# Minibinder design against a Bacteroides phage tail assembly protein

Target sequence: MNKVILYGKEYPNRVTMGAMIDFKRETGKDVNEIGADMELLTMFMFCCVRSACRADEVTFDLGFERFADGIDLSEFNRFQESMATGGEDGSKKKGQERKL

Starting binder: SLIERLLEEAKELVEEARKAHEEGASFDSFMKIWMRIAFLAVKLHQLIMAEGSPETERQLKILEELDEEVKKIFPKAMEYFANQ

All structures and effects described here are computed, and none has been measured.

## 1. E16R

With E16R, predicted binding holds about steady. Neither glutamate nor arginine at this position in the binder's first helix makes lasting contact with the target, which may explain why reversing the charge matters so little. The starting design remains the current lead.

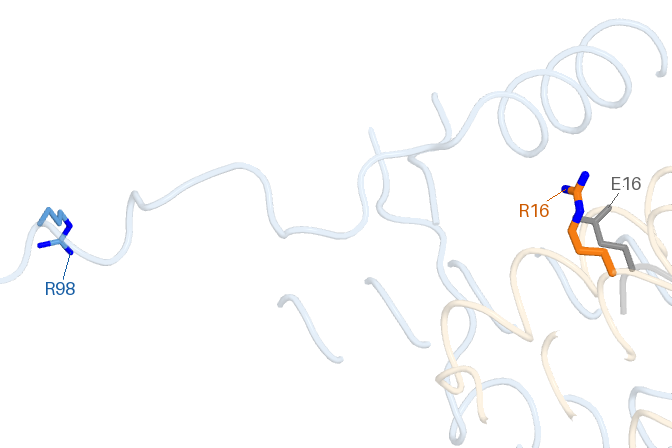
E16R near target Arg98, with the old side chain gray, the new one orange and target residues blue. Dashes in these pictures mark polar contacts in a single prediction; the text counts only contacts that most of the models share.

## 2. E9K and V42M

This variant's predicted engagement with the target fades sharply, and both substitutions are dropped. No reliable pose emerges. Binder Glu9 has no steady target contact, whereas Val42 sits against target Ala36, Met38 and Leu41. A longer methionine may crowd that patch, but the effects cannot be separated.

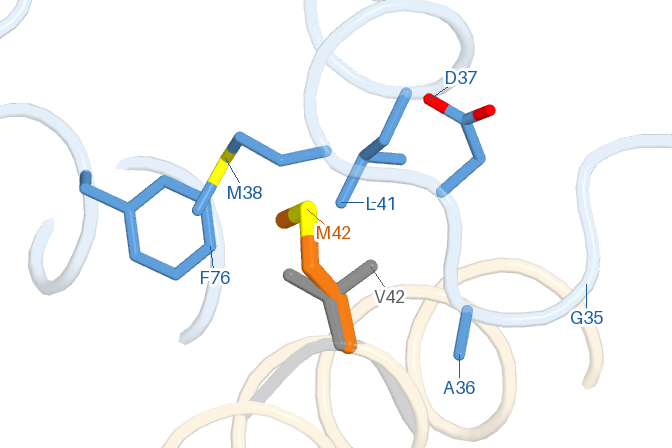
V42M laid onto the earlier pose, with target Ala36, Met38 and Leu41.

## 3. W34F

The sequence containing W34F is predicted to bind more tightly and becomes the current lead. Tryptophan, on the binder's second helix, reaches target Val31, Ile34 and Phe44, while phenylalanine rests on Val31 and Asn32. The smaller ring may fit more comfortably despite reaching less far.

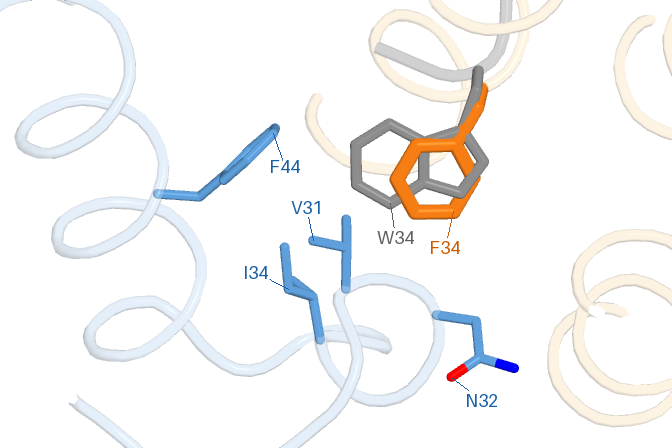
W34F with target Val31, Asn32, Ile34 and Phe44.

## 4. F39L

If you make F39L, predicted binding goes down, so phenylalanine stays. Binder Phe39 lies in a largely hydrophobic patch of target Leu41, Met45, Phe76, Phe79 and Gln80. Leucine loses Met45 and probably fills this space less completely than the aromatic ring.

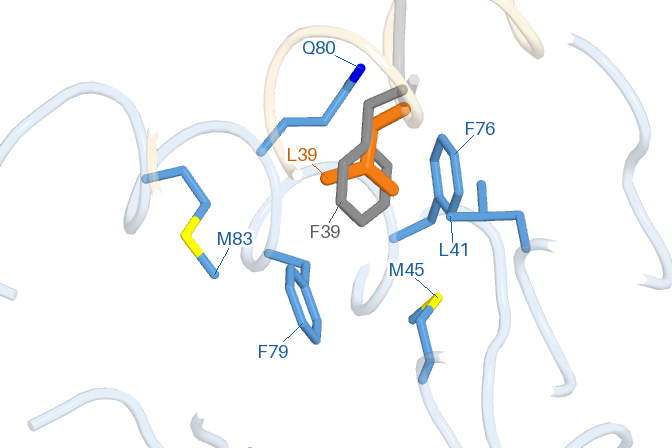
F39L with target Leu41, Met45, Phe76, Phe79 and Gln80.

## 5. F27N and F39M

With F27N and F39M, modelled binding weakens greatly, and the pair is discarded. The complex has no dependable pose. Polar asparagine replaces a ring that covers target Val15, Met17 and Met20, while flexible methionine replaces the ring beside target Phe76 and Phe79. Either loss could be responsible.

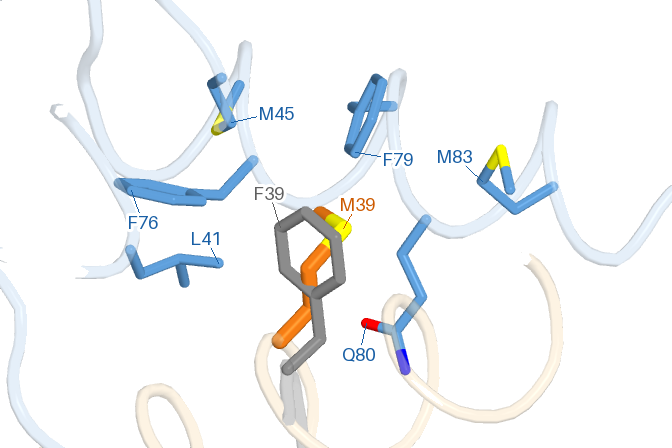
F39M with target Leu41, Met45, Phe76 and Phe79.

## 6. A38G

The A38G variant's predicted engagement falls steeply, and the current lead stands. Alanine and glycine both only graze target Gly35 and Leu41, so contacts do not explain the drop. Glycine may loosen the binder's second helix in the middle of its binding face.

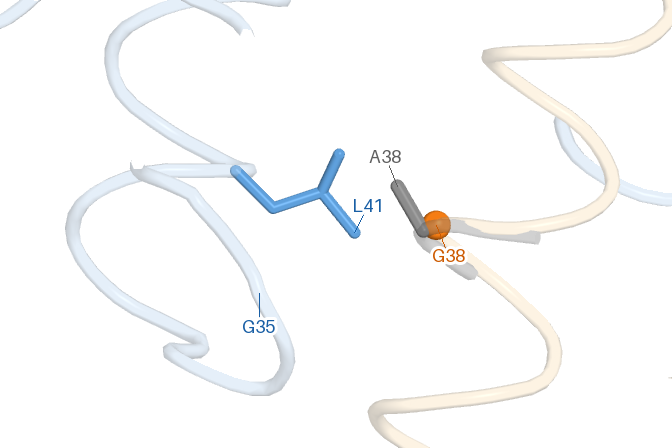
A38G with target Gly35 and Leu41.

## 7. F34Y and F74Y

The sequence containing F34Y and F74Y is predicted to bind more loosely and is set aside. Binder Tyr34 keeps its neighbors and adds a hydrogen bond to the backbone of target Val31. On the binder's third helix, Tyr74 retains target Asn32 but loses Met20 and Val31. That lost hydrophobic contact may outweigh the new bond, though neither substitution is tested alone.

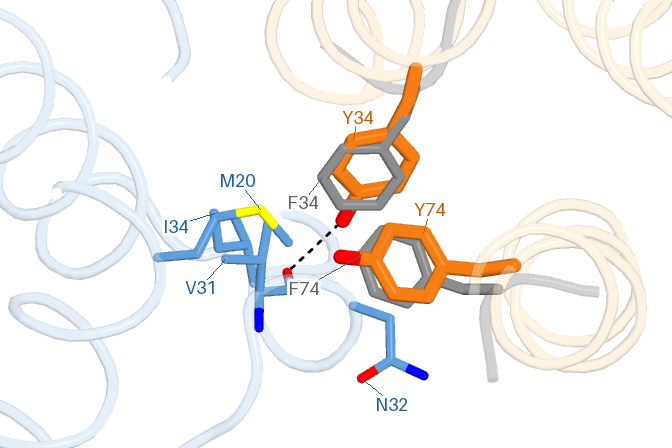
F34Y and F74Y with target Met20, Val31 and Asn32.

## 8. Q46K and F74G

If you make Q46K and F74G, computed binding drops a long way, and neither is kept. Binder Lys46 meets target Met38 more fully than glutamine does. Gly74, however, gives up target Met20 and Val31 and only brushes Asn32. The missing ring is the likelier cause.

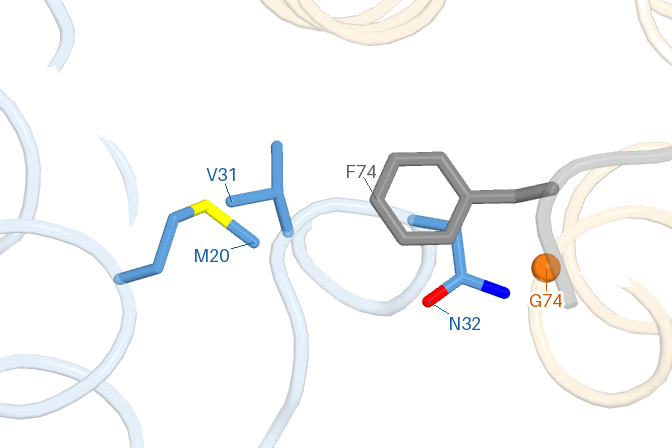
F74G with target Met20, Val31 and Asn32.

## 9. M49I

With M49I, predicted binding improves, and this design becomes the current lead. Neither residue at this second-helix position touches the target steadily, though binder Met35 regains contact with target Val15. The benefit is presumably indirect, perhaps arising from packing within the binder.

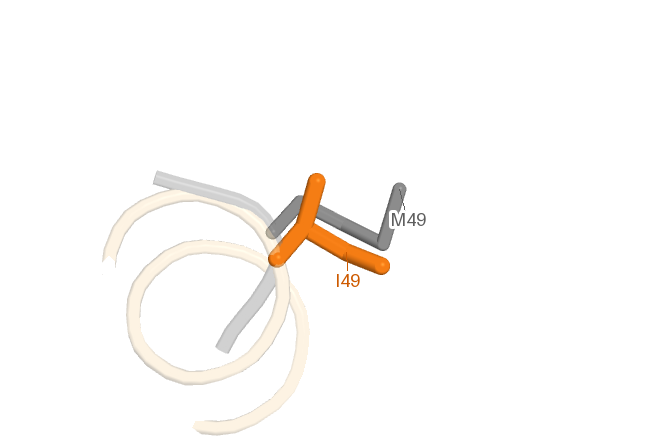
M49I, with no target residue close enough to draw.

## 10. F74L

The F74L variant's modelled engagement fades markedly, so Phe74 is retained. Leucine still touches target Val31 and Asn32 but misses Met20. Binder Phe27 also loses target Met20, although binder Met31 picks it up. Since the tyrosine and glycine designs lose Met20 at position 74 too, phenylalanine's size and nonpolar edge appear to suit this site.

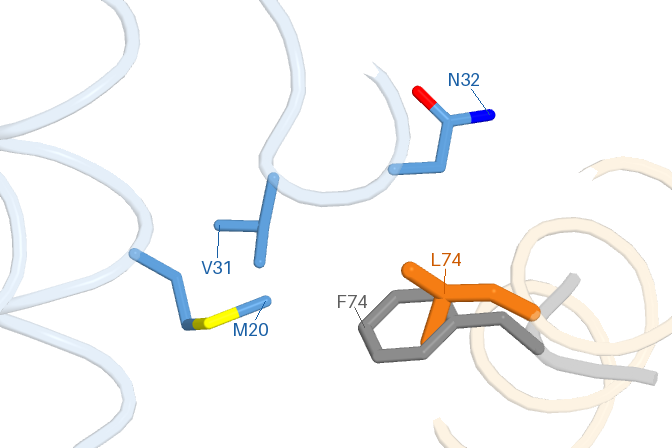
F74L with target Met20, Val31 and Asn32.

## 11. E12R and F34W

The sequence containing E12R and F34W is predicted to bind far more loosely and is not carried forward. Binder position 12 stays clear of the target with either charge. Trp34 trades target Asn32 for Ile34 and Phe44, restoring the arrangement that fared less well in the starting design. This makes tryptophan a suspect, without establishing its share of the loss.

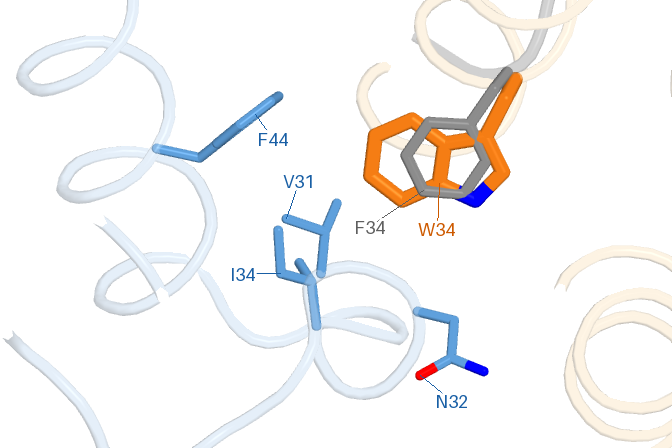
F34W with target Val31, Asn32, Ile34 and Phe44.

## 12. H45R and F74L

If you make H45R and F74L, predicted binding goes down sharply, leaving the current lead in place. Binder Arg45 rests on target Ala36 just as histidine does, while Leu74 again misses target Met20. F74L alone causes a large drop, so this design says little about arginine.

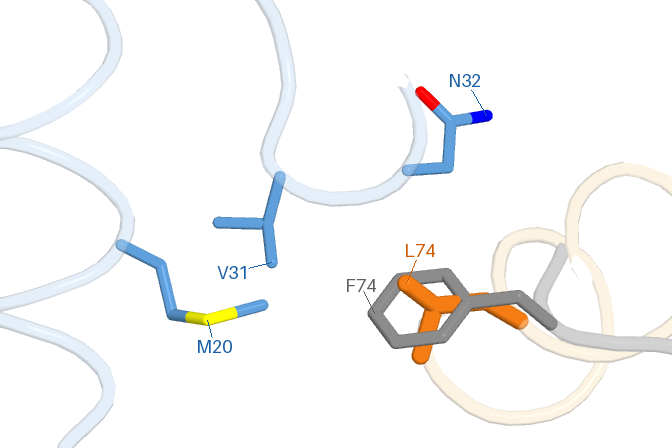
F74L with target Met20, Val31 and Asn32.

## 13. A38M

With A38M, computed binding weakens severely, and the substitution is dropped. Where alanine skims target Gly35 and Leu41, methionine extends to Val31, Ile34 and Phe44, and the binder shifts position. Pushing bulk into this hydrophobic patch may disturb the fit of the remaining interface.

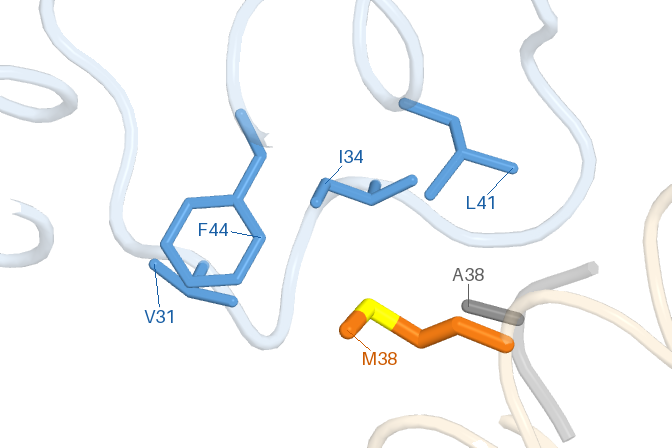
A38M with target Val31, Ile34, Leu41 and Phe44.

## 14. A38R and D67N

This variant's predicted engagement intensifies, making it the current lead. Binder Arg38 lies along target Ile34 and Gly35 and hydrogen-bonds to the Gly35 backbone. Unlike methionine, it has a polar tip suited to this loop and stays away from target Phe44.

On the binder's third helix, neutral Asn67 settles against target Gly35, which aspartate only grazes, and binder Lys71 gains a backbone hydrogen bond with target Asn32. Either substitution, or both, could supply the gain.

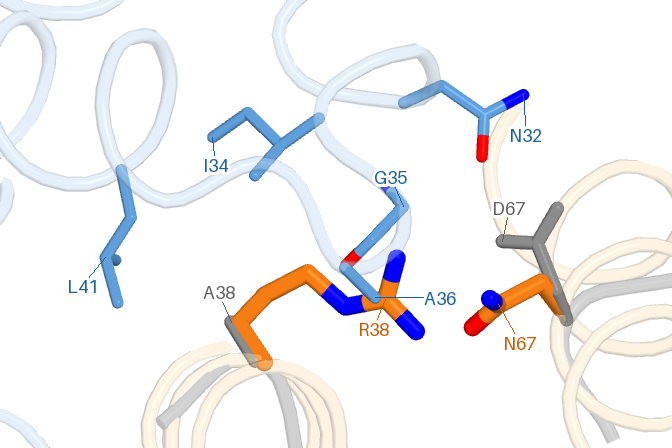
A38R and D67N with target Asn32, Ile34 and Gly35.

## 15. F34W

The sequence containing F34W alone is predicted to bind more loosely, so Phe34 stays. Tryptophan keeps target Val31 and adds Phe44, but binder Lys43 loses its hydrogen bond to target Gln80. As in the starting design, the larger ring reaches further without benefit, possibly because it changes how the helix sits.

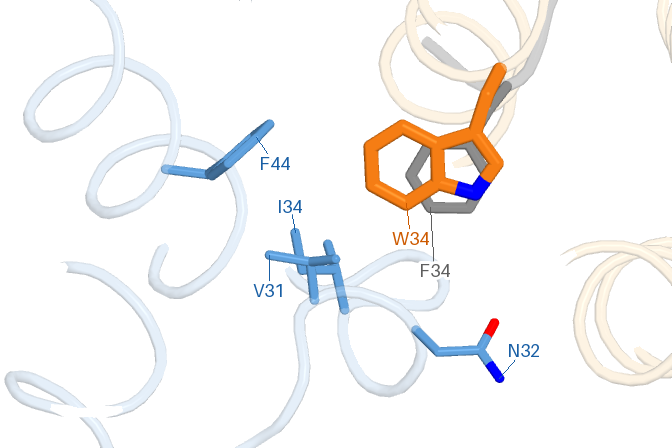
F34W with target Val31, Asn32, Ile34 and Phe44.

## 16. K71L

If you make K71L, modelled binding falls substantially, and lysine is kept. Leucine still touches target Asn32, but the backbone hydrogen bond disappears. Further away, binder Lys32 and Met35 lose target Ala84, and binder Lys43 loses its bond to target Gln80. A nonpolar residue at this polar site seems to unsettle the wider interface.

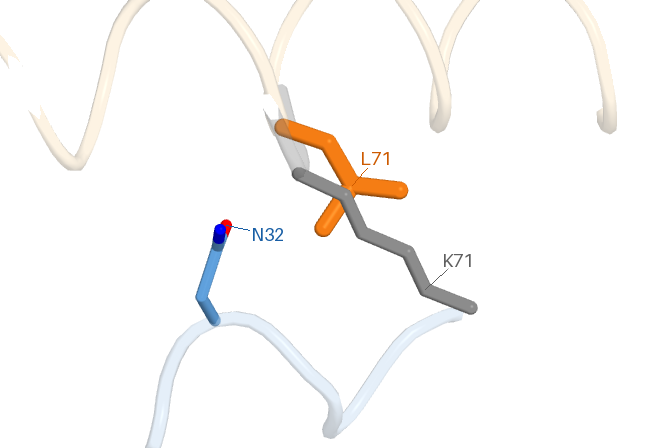
K71L with target Asn32.

## 17. K32L

With K32L, predicted binding weakens greatly, and the current lead is unchanged. Binder Lys32, on the second helix, lies against target Ala84 and Thr85. Leucine contacts target Met83 instead, and binder Met35 also loses Ala84. Lysine's long, flexible chain probably follows this loop better than a branched hydrophobic group.

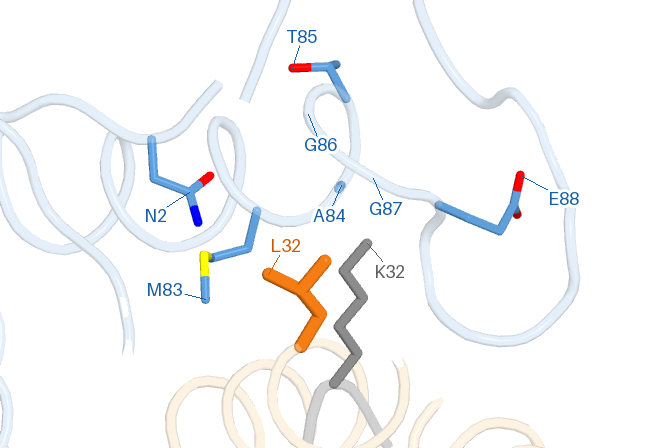
K32L with target Met83, Ala84 and Thr85.

## 18. E12R and R36G

This variant's predicted engagement strengthens, and it becomes the current lead. Binder position 12 again has no steady target contact. Gly36 only brushes target Ala84, against which arginine packs, but binder Lys32 gains a backbone-to-backbone hydrogen bond with target Thr85. Removing the long side chain may let that loop approach, although E12R could also contribute.

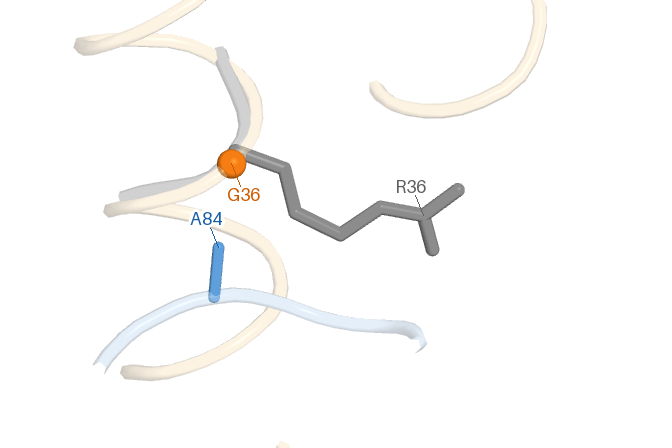
R36G with target Ala84.

## The resulting design

The best design overall carries E12R, W34F, R36G, A38R, M49I and D67N. It is predicted to bind far better than the starting design, with a confidently modelled interface.

Final sequence: SLIERLLEEAKRLVEEARKAHEEGASFDSFMKIFMGIRFLAVKLHQLIIAEGSPETERQLKILEELNEEVKKIFPKAMEYFANQ

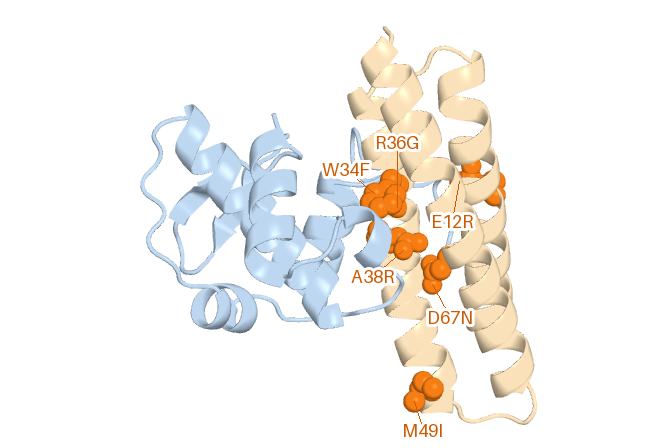
The final complex, with the target pale blue, the binder pale orange and side chains that differ from the start as orange spheres.

## What this target wants

The predictions favor a hydrophobic face on the binder's second helix, supported by the third. Phenylalanine is preferred at binder position 39, against target Leu41, Met45, Phe76 and Phe79; at 74, against target Met20; and at 34, against target Val31. Binder Met35 and Val42 add nonpolar packing, though neither is varied alone.

Around that face, the models favor polar residues and backbone hydrogen bonds. Binder Arg38 and Asn67, introduced together, meet target Gly35. Lysine is preferred at binder position 32, beside target Ala84 and Thr85, and at 71, while binder Lys43 bonds to target Asn77 and Gln80. Off the interface, Ile49 is favored, and the design pairing Arg12 with Gly36 does well.

The predictions argue against leucine at binder positions 32, 39, 71 and 74, tryptophan at 34, and glycine or methionine at 38. Reaching deeper toward target Phe44 from 34 or 38 accompanies weaker predicted binding, so fit appears to matter more than added hydrophobic bulk.